Substitutions in an antibody Fv directed at a SinR family protein

The target is a SinR family protein from a termite gut metagenome, possibly a single domain of it: MLYQIIYELKNSQKDYFAFFQALKTLGETNQFMNNAWFIFSSSSEKDIYDSLKKHLDDGDHIFVSLIEKRNNLQGWLASSSVEWLNKHR

The starting Fv, with the heavy and light chains each numbered sequentially, is: VH: EVQLVESGGGLVQPGRSLTLSCGASGFTLDDLLMHWVRQAPGKGLEWVSGISDYEGRTGYADSVKGRFIISRDNAKNSLYLHMRSLTAEDTALYYCAKYVRDESDGGKRNTYWGQGTLVTVSS VL: QSVLTQPPSVSAAPGQKVAISCSGSTSKSGSLIISWYQQFPGTAPKLLLYDNNKRPSGIPDRFSGSKSGTSATLGITGLQTGDEAVYFCSTQFFLEPLMLFGGGTKLTVL

Here is the predicted structure of the unmutated complex.
Amino acid sequence: MLYQIIYELKNSQKDYFAFFQALKTLGETNQFMNNAWFIFSSSSEKDIYDSLKKHLDDGDHIFVSLIEKRNNLQGWLASSSVEWLNKHR
Amino acid sequence: EVQLVESGGGLVQPGRSLTLSCGASGFTLDDLLMHWVRQAPGKGLEWVSGISDYEGRTGYADSVKGRFIISRDNAKNSLYLHMRSLTAEDTALYYCAKYVRDESDGGKRNTYWGQGTLVTVSS
Amino acid sequence: QSVLTQPPSVSAAPGQKVAISCSGSTSKSGSLIISWYQQFPGTAPKLLLYDNNKRPSGIPDRFSGSKSGTSATLGITGLQTGDEAVYFCSTQFFLEPLMLFGGGTKLTVL
């Protein structure tokens, strides 16, 4: 299943190691924007959210959405991110 | 064991350019933040530039903005400082420093430093 | 611009204790997370404490840290002549990379 994850981190003094480690281990990943990742995983969106949220502060934000094959997509990304997305759709 | 080695320092004339390199060895680290820090003879530590693992964002001290460029090559486990328009005020010992998580030590943090590479800017 | 302020020097006898202060703030934050570094002449700095009071491996517990408001303190007990060095406080920011150092405090053990 293909997901997009968007987040907003607010604590400039926190290293967020556990959060980025959790992102990198969820499956095959591609960071397509500064605050946005594609993730290819067999996990549900709730399980992905739960595994990431526990590493965030209360003031941080995160949004996880499933990209289904039937969804129409339009964007302008680096060619490596477009290629990654096309490989996993 | 972790080891950082800076290179590329030397004697250069004012207005010239120089590229410093920092190679890491010993194990693959989860680099949280990497820095160039300089120390003029008999002076304290002065931060020059940094690059984060988070989105690869960069930062620069006001004294070097527009003249210096930090970059990294994760495949080679290397950090670089491209210095342009050098002046006598840039004369210092340049350290690379890596703030890391040490998995072998319960995820404790540490900062590893190289031995420094000397840059002398003089006519 | 943010400044970390330290006394230029402190001294104490072997076996005694000493406290080294560090004060400062930024325009964006009233609370800083402080690290402490030890530097012997002719050598690179070494991390003593991170996250205000946490020790990396190999740092004995006679090195301790505390923080109250905008002031942080490095405490050293059971002073040894080998502790004679310059001590820097520091803070770093991860999302917008920045690292600040205090001016350093020279510890003399006599």
């Amino acid at each position: 299943m293909l997901y997009q994850i968007i987040y907003e981190l607010k604590n400039s003094q926190k290293d967020y190691f556990a959060f980025f480690q959790a992102l990198k281990t969820l499956g095959e990943t591609n960071q397509f924007m500064n605050n946005a990742w594609f993730i290819f995983s067999s996990s549900s969106e709730k399980d992905i959210y739960d595994s990431l949220k526990k590493h965030l502060d209360d003031g941080d934000h995160i949004f996880v959405s499933l990209i289904e094959k039937r969804n129409n997509l339009q964007g302008w990304l680096a060619s490596s991110s477009v290629e990654w997305l096309n490989k996993h759709r | 064991e972790v080891q950082l080695v800076e290179s590329g320092g030397g004697l250069v004339q004012p207005g010239r350019s120089l590229t410093l390199s920092c190679g890491a060895s010993g194990f693959t680290l989860d680099d949280l933040l990497m820095h160039w820090v300089r120390q003029a003879p008999g002076k304290g530590l002065e931060w020059v530039s940094g690059i984060s693992d988070y989105e690869g964002r960069t930062g620069y001290a006001d004294s070097v903005k527009g003249r210096f460029i930090i970059s990294r090559d994760n495949a080679k486990n290397s950090l670089y400082l491209h210095m342009r328009s050098l002046t006598a005020e840039d004369t210092a010992l340049y350290y690379c420093a890596k703030y890391v998580r040490d998995e072998s030590d319960g995820g404790k943090r540490n900062t590893y430093w190289g031995q420094g590479t000397l840059v002398t800017v003089s006519s | 611009q943010s400044v970390l302020t330290q006394p230029p020097s402190v001294s104490a006898a072997p076996g005694q204790k000493v406290a080294i202060s560090c004060s400062g703030s930024t325009s964006k934050s009233g609370s800083l997370i402080i690290s402490w570094y030890q530097q012997f002449p002719g050598t690179a700095p070494k991390l003593l404490l991170y996250d205000n009071n946490k020790r990396p491996s190999g740092i004995p517990d006679r090195f301790s840290g505390s923080k109250s408001g905008t002031s942080a303190t490095l405490g050293i007990t059971g002073l040894q002549t080998g502790d004679e060095a310059v001590y820097f406080c520091s803070t770093q920011f991860f999302l917008e990379p920045l690292m600040l150092f205090g001016g350093g405090t020279k510890l003399t053990v006599l």

All structures and binding changes described here are computational predictions, and none is a laboratory measurement.

(1) The mutant carries light S31N in CDR-L1, where the serine only grazes target Q13. The substitution is expected to reduce affinity, and the starting design remains the incumbent. The asparagine makes the same marginal contact with Q13, so the contacts do not explain the loss.

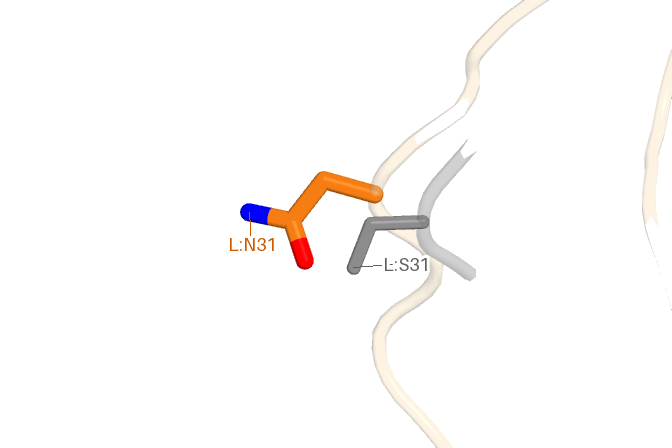
Light S31N, with no target residue near enough to draw; in all close-ups the old side chain is gray, the new one orange and any target residues blue. The close-ups each come from a single predicted structure, whose polar contacts are dashed; the text goes by what most predictions agree on, which may be fewer bonds.

(2) Heavy L33I changes a CDR-H1 leucine that has no persistent contact with the target. The predicted effect is negative, and the incumbent is kept. The mutant cannot be placed on the target with confidence. Isoleucine branches closer to the backbone than leucine and could disturb the loop, but there is no reliable structure to support that idea.

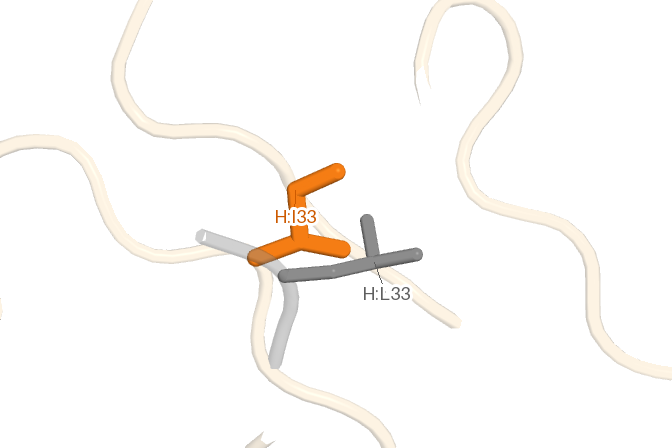
Heavy L33I, with no target residue within drawing range.

(3) Heavy E55I replaces a CDR-H2 glutamate that lightly brushes target Y7, Q31 and N34. This mutant is predicted to improve binding and becomes the incumbent. The isoleucine rests against target F20 and forms a hydrogen bond to Q31 through its backbone. Elsewhere, heavy Y54 gains a hydrogen bond to the backbone of target D15, and heavy Y99 and R101 close in on the same aspartate. An aliphatic side chain probably suits the aromatic face of F20 better than a carboxylate, which is costly to remove from water when it has no strong polar partner.

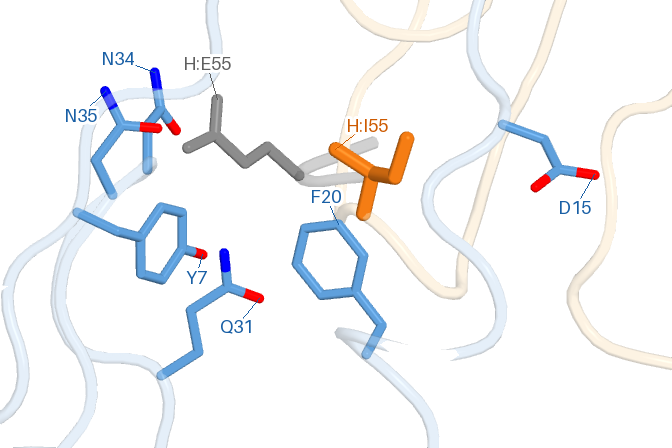
Heavy E55I among target Y7, D15, F20, Q31, N34 and N35.

(4) Light Q92T alters a CDR-L3 residue whose backbone hydrogen-bonds to target Q13. By the model, the mutant is less likely to bind than the incumbent, and it is set aside. Threonine keeps the backbone bond, and light L95 picks up target K10. However, heavy Y54 loses its bond to the backbone of target D15, and heavy R101 no longer lies against that residue. The cost may therefore be indirect, arising from a shift in how the two chains sit on the target.

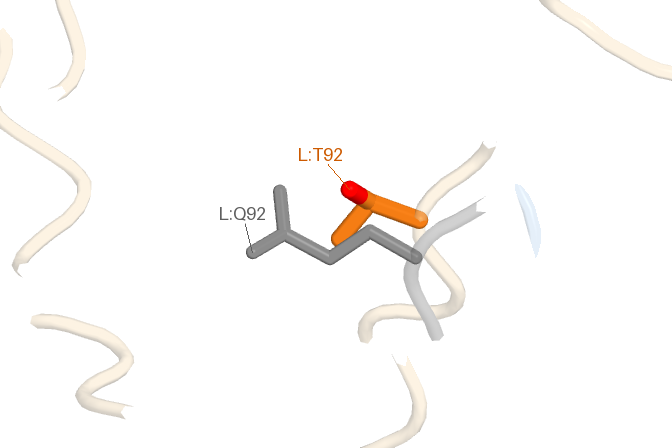
Light Q92T, shown without target residues because none is close enough.

(5) Heavy L33I is now made alongside heavy I55, and here too the leucine has no stable contact with the target. Predicted binding is essentially unchanged, so the incumbent stands. The isoleucine also stays clear of the target, while heavy Y99 loses its hydrogen bond and packing with target D15 and heavy R101 loses its packing there. These losses carry no evident penalty. Comparison with mutant 2 suggests that the effect of this substitution depends on the background, although it helps in neither.

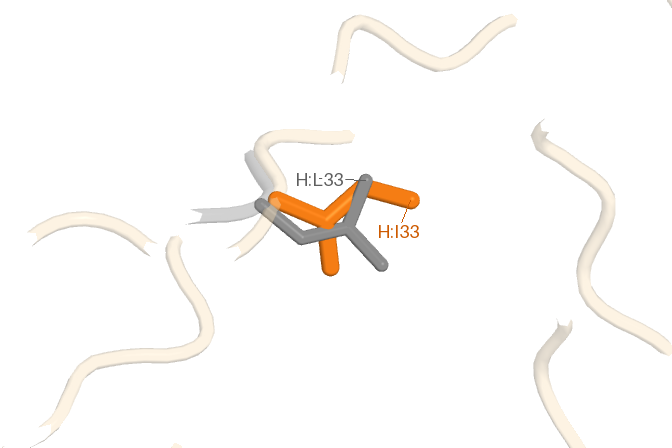
Heavy L33I in the I55 background, with no target residue near enough to appear.

(6) This mutant combines heavy R57H, heavy R109H and light F94Q. In the incumbent, heavy R57 in CDR-H2 hydrogen-bonds to target N35, and heavy R109 in CDR-H3 just reaches D15. Light F94 in CDR-L3 lies along target Q13, K14 and D15 and makes a backbone-to-backbone hydrogen bond with S12. The combination is expected to reduce affinity sharply and is not retained. No dependable binding mode is found. Histidine lacks the reach and permanent charge of arginine, and glutamine lacks the flat nonpolar surface of phenylalanine, but the loss cannot be assigned to any one substitution.

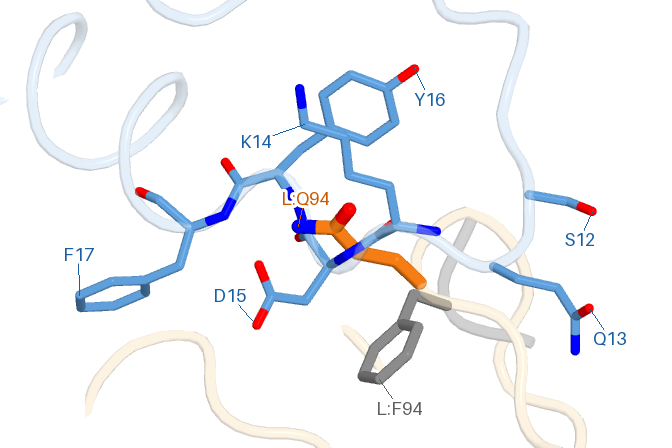
Light F94Q, with the mutant laid onto the earlier design's pose, beside target S12, Q13, K14, D15, Y16 and F17.

(7) Heavy M34A shortens a CDR-H1 methionine that does not consistently touch the target. The predicted effect is neutral, and the incumbent keeps its methionine. The alanine makes no lasting contact either, which fits a position that contributes little directly to the interface. The result does not show whether the smaller side chain affects the stability of the antibody itself.

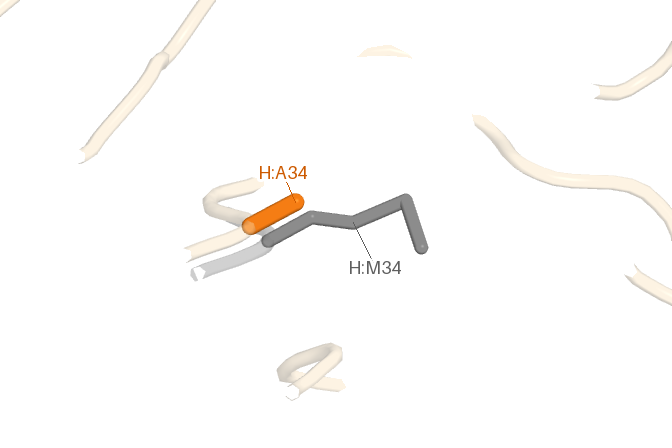
Heavy M34A, with no target residue close enough to show.

(8) Light F94D changes only the phenylalanine that covers target Q13 to D15 and pairs its backbone with S12. The substitution is predicted to impair binding severely, and the incumbent is unchanged. The model no longer settles on a convincing complex. Aspartate removes the ring and would put a negative charge near target D15. Together with mutant 6, this suggests that a smaller polar side chain is a poor replacement for the aromatic surface here.

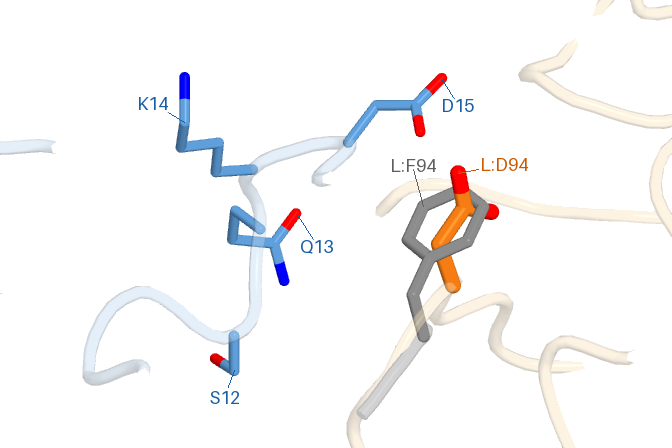
Light F94D next to target S12, Q13, K14 and D15.

(9) Light L95N replaces the adjacent CDR-L3 leucine, which nestles against target L9, S12 and Y16. The predicted effect is strongly negative, so the leucine stays. The position of the mutant on the target becomes uncertain. Asparagine is close to leucine in shape but polar, which points to hydrophobic contact with target L9 and Y16 as the likely contribution of this residue.

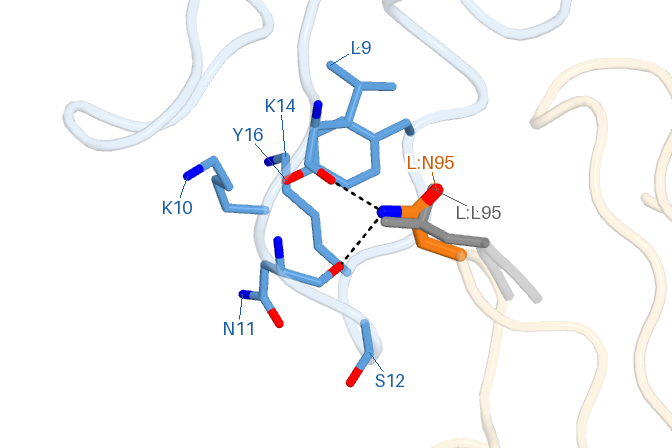
Light L95N with target L9, K10, N11, S12, K14 and Y16.

(10) Heavy D105K in CDR-H3 is combined with light P97A and light M99W in CDR-L3. None of the original residues is in sustained contact with the target. The mutant is expected to enhance affinity, and all three substitutions pass into the new incumbent. The new side chains also remain off the target, but heavy Y54 gains contact with target K24 and W37 and a hydrogen bond from its own backbone to Q31. It gives up its bond to the backbone of target D15, while heavy R101 loses its packing and salt bridge with D15. Changes in loop shape or chain pairing may seat the tyrosine more favorably, although the contribution of each substitution is unknown.

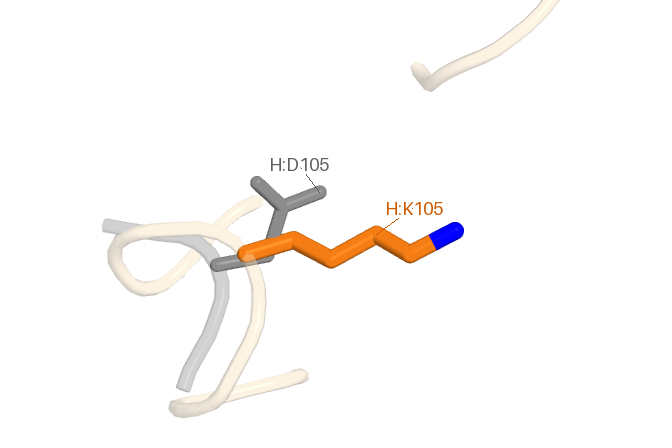
Heavy D105K, with the old binder laid onto the new pose and no target residue near enough to draw.

(11) Light E96P substitutes a CDR-L3 glutamate that hydrogen-bonds to target S12. The model rates this mutant less likely to bind, and it is not carried forward. Proline makes no regular contact with the target. Light F93 gains contact with target S12 and Q13, but light L95 loses K10 and N11. The missing hydrogen bond is a plausible cause, and the rigidity of proline may also displace the neighboring leucine.

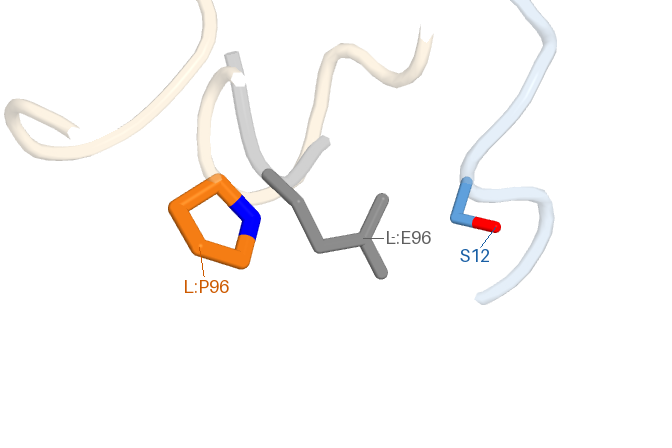
Light E96P beside target S12.

(12) Light I33N, F94W and E96D are made together. I33 in CDR-L1 leans on target Q13 and bonds to it through its backbone, F94 spans target S12 to D15, and E96 hydrogen-bonds to S12. The set is predicted to impair binding, leaving the incumbent in place. N33 keeps the backbone bond and adds a bond to the backbone of Q13, but loses the packing. W94 reproduces the contacts of phenylalanine, whereas the shorter D96 only skims S12. Weaker engagement at light 33 or 96 could explain the result, but this mutant does not separate those effects from that of the larger ring.

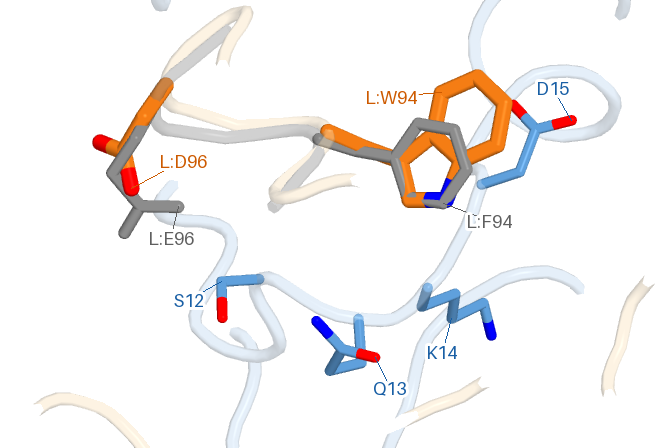
Light F94W and E96D near target S12, Q13, K14 and D15.

(13) Light L32I exchanges a CDR-L1 leucine that makes only glancing contact with target Q13. Affinity is expected to fall, and the leucine is retained. Isoleucine touches Q13 just as lightly, so the contacts offer no explanation. As in mutant 1, a conservative change at the edge of this loop carries a predicted cost.

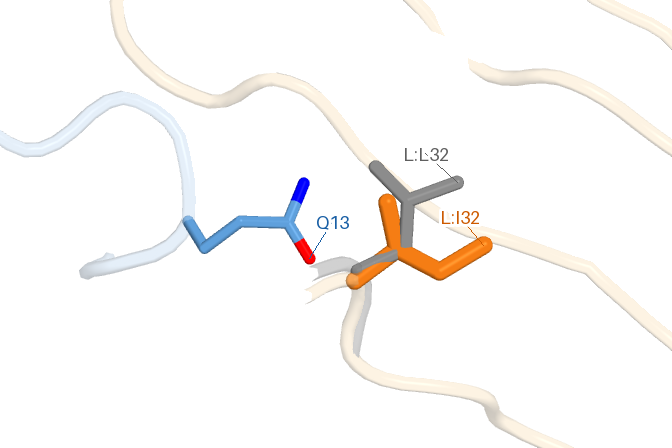
Light L32I beside target Q13.

(14) Light L95S shortens the leucine that, in the incumbent, contacts target L9, K10, N11, S12 and Y16. By the model, the mutant is much less likely to bind, and it is discarded. No trustworthy arrangement of the complex emerges. Serine loses both bulk and hydrophobicity, and its agreement with the larger asparagine of mutant 9 supports the inference that this site needs a nonpolar side chain.

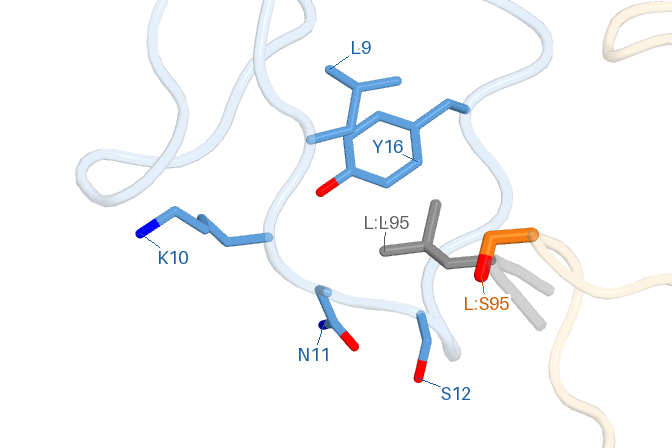
Light L95S with target L9, K10, N11, S12 and Y16.

(15) Light E96L places a leucine at the position that hydrogen-bonds to target S12. The predicted effect is large and negative, so the incumbent keeps its glutamate. Leucine rests on S12 without the hydrogen bond. Light F93 gains contact with target Q13, and light L95 pairs its backbone with that of S12. Against this, light I33 and Q92 lose their backbone bonds to Q13, and heavy Y99 no longer presses on target D15. Every replacement tried at light 96 loses the bond to S12, suggesting that the length and polar tip of glutamate help to hold this target loop in register.

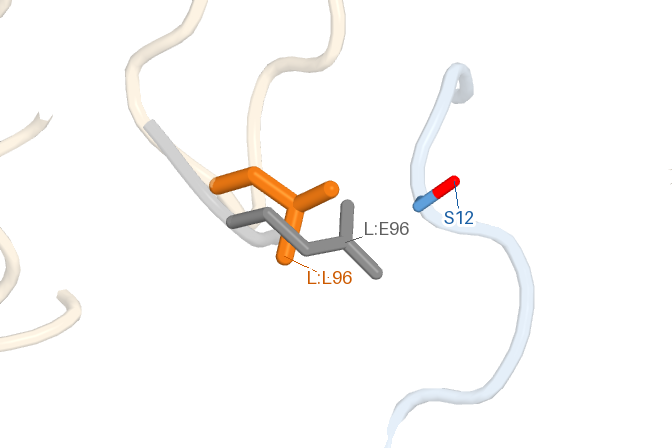
Light E96L next to target S12.

(16) Heavy D53H changes a CDR-H2 aspartate that lies at the limit of contact with target Q31. The substitution is predicted to improve binding, and the mutant takes over as incumbent. Histidine has no steady partner on the target, and the only contact gained is between light F93 and target S12. Removing a negative charge next to heavy Y54 and I55 may help the loop settle, but the contacts do not establish a cause.

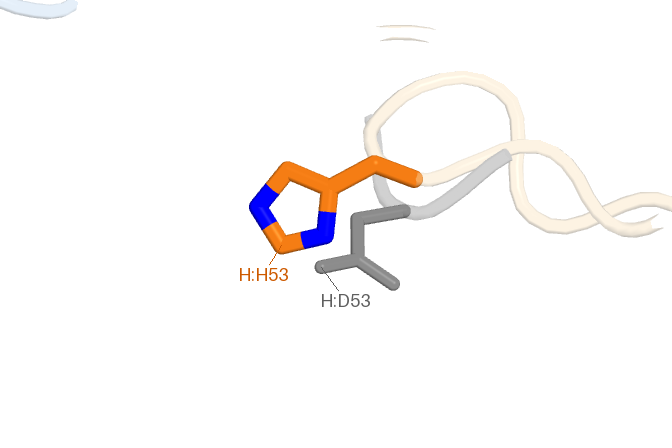
Heavy D53H, with no target residue inside drawing range.

(17) Light F94W is made on its own, enlarging the ring that lies over target Q13, K14 and D15 at a position whose backbone pairs with S12. It is expected to reduce affinity, and phenylalanine is kept. Tryptophan preserves all of these contacts, but light F93 loses its contact with target S12. The bulkier ring may shift the loop without gaining anything in return. The penalty is milder than with aspartate, consistent with a site that prefers an aromatic ring of phenylalanine's size.

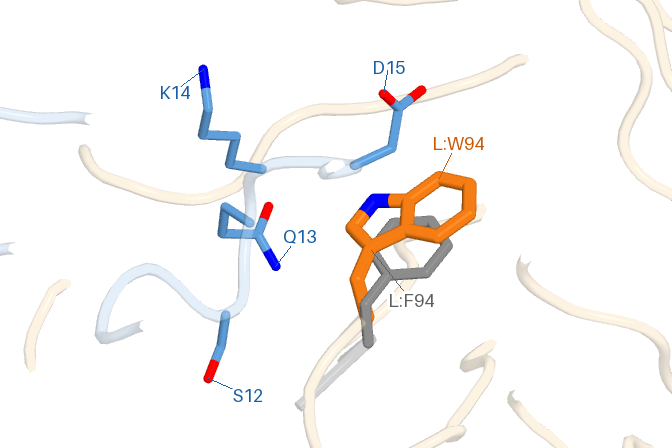
Light F94W against target S12, Q13, K14 and D15.

The best design overall is mutant 16, which carries heavy D53H, E55I and D105K with light P97A and M99W. It is predicted to bind far better than the starting Fv, and its interface is modelled with confidence. Its sequence is: VH: EVQLVESGGGLVQPGRSLTLSCGASGFTLDDLLMHWVRQAPGKGLEWVSGISHYIGRTGYADSVKGRFIISRDNAKNSLYLHMRSLTAEDTALYYCAKYVRDESKGGKRNTYWGQGTLVTVSS VL: QSVLTQPPSVSAAPGQKVAISCSGSTSKSGSLIISWYQQFPGTAPKLLLYDNNKRPSGIPDRFSGSKSGTSATLGITGLQTGDEAVYFCSTQFFLEALWLFGGGTKLTVL

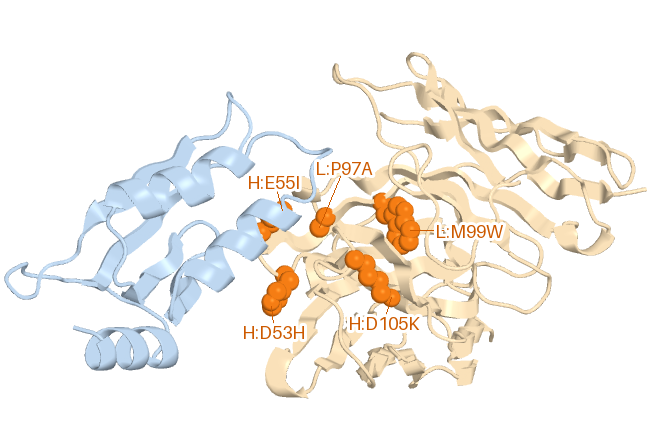
The whole final complex, with the target pale blue, the binder pale orange and the side chains that differ from the start shown as orange spheres.

The predictions favor a binder that holds the target loop from L9 to Y16 with its light chain. This calls for phenylalanine at light 94 over target Q13 to D15, a hydrophobic leucine at light 95 against L9 and Y16, and glutamate at light 96 to reach S12. Light I33, T91 and Q92 hydrogen-bond to target Q13, with I33 and Q92 doing so through their backbones.

On the heavy chain, the predictions favor nonpolar and aromatic surface against the helix bearing target F17, F20 and K24. Heavy I55 covers F20, and heavy Y54 contacts F20, K24 and the strand residues Q31 and W37. In the final model, heavy L32, R101 and E103 surround target F17, and E103 also hydrogen-bonds to Q21. Target D15 takes a hydrogen bond from heavy Y99 and a salt bridge from heavy R101, although contacts with D15 vary among mutants and do not track predicted affinity closely.

The substitutions most clearly disfavored are aspartate at light 94, small or polar residues at light 95 and leucine at light 96. Tryptophan at light 94, proline at light 96 and conservative changes at light 31, 32 and 92 carry smaller predicted costs. The predictions thus favor leaving the light chain's contact residues intact, and seeking gains in CDR-H2 and at loop positions just outside the interface.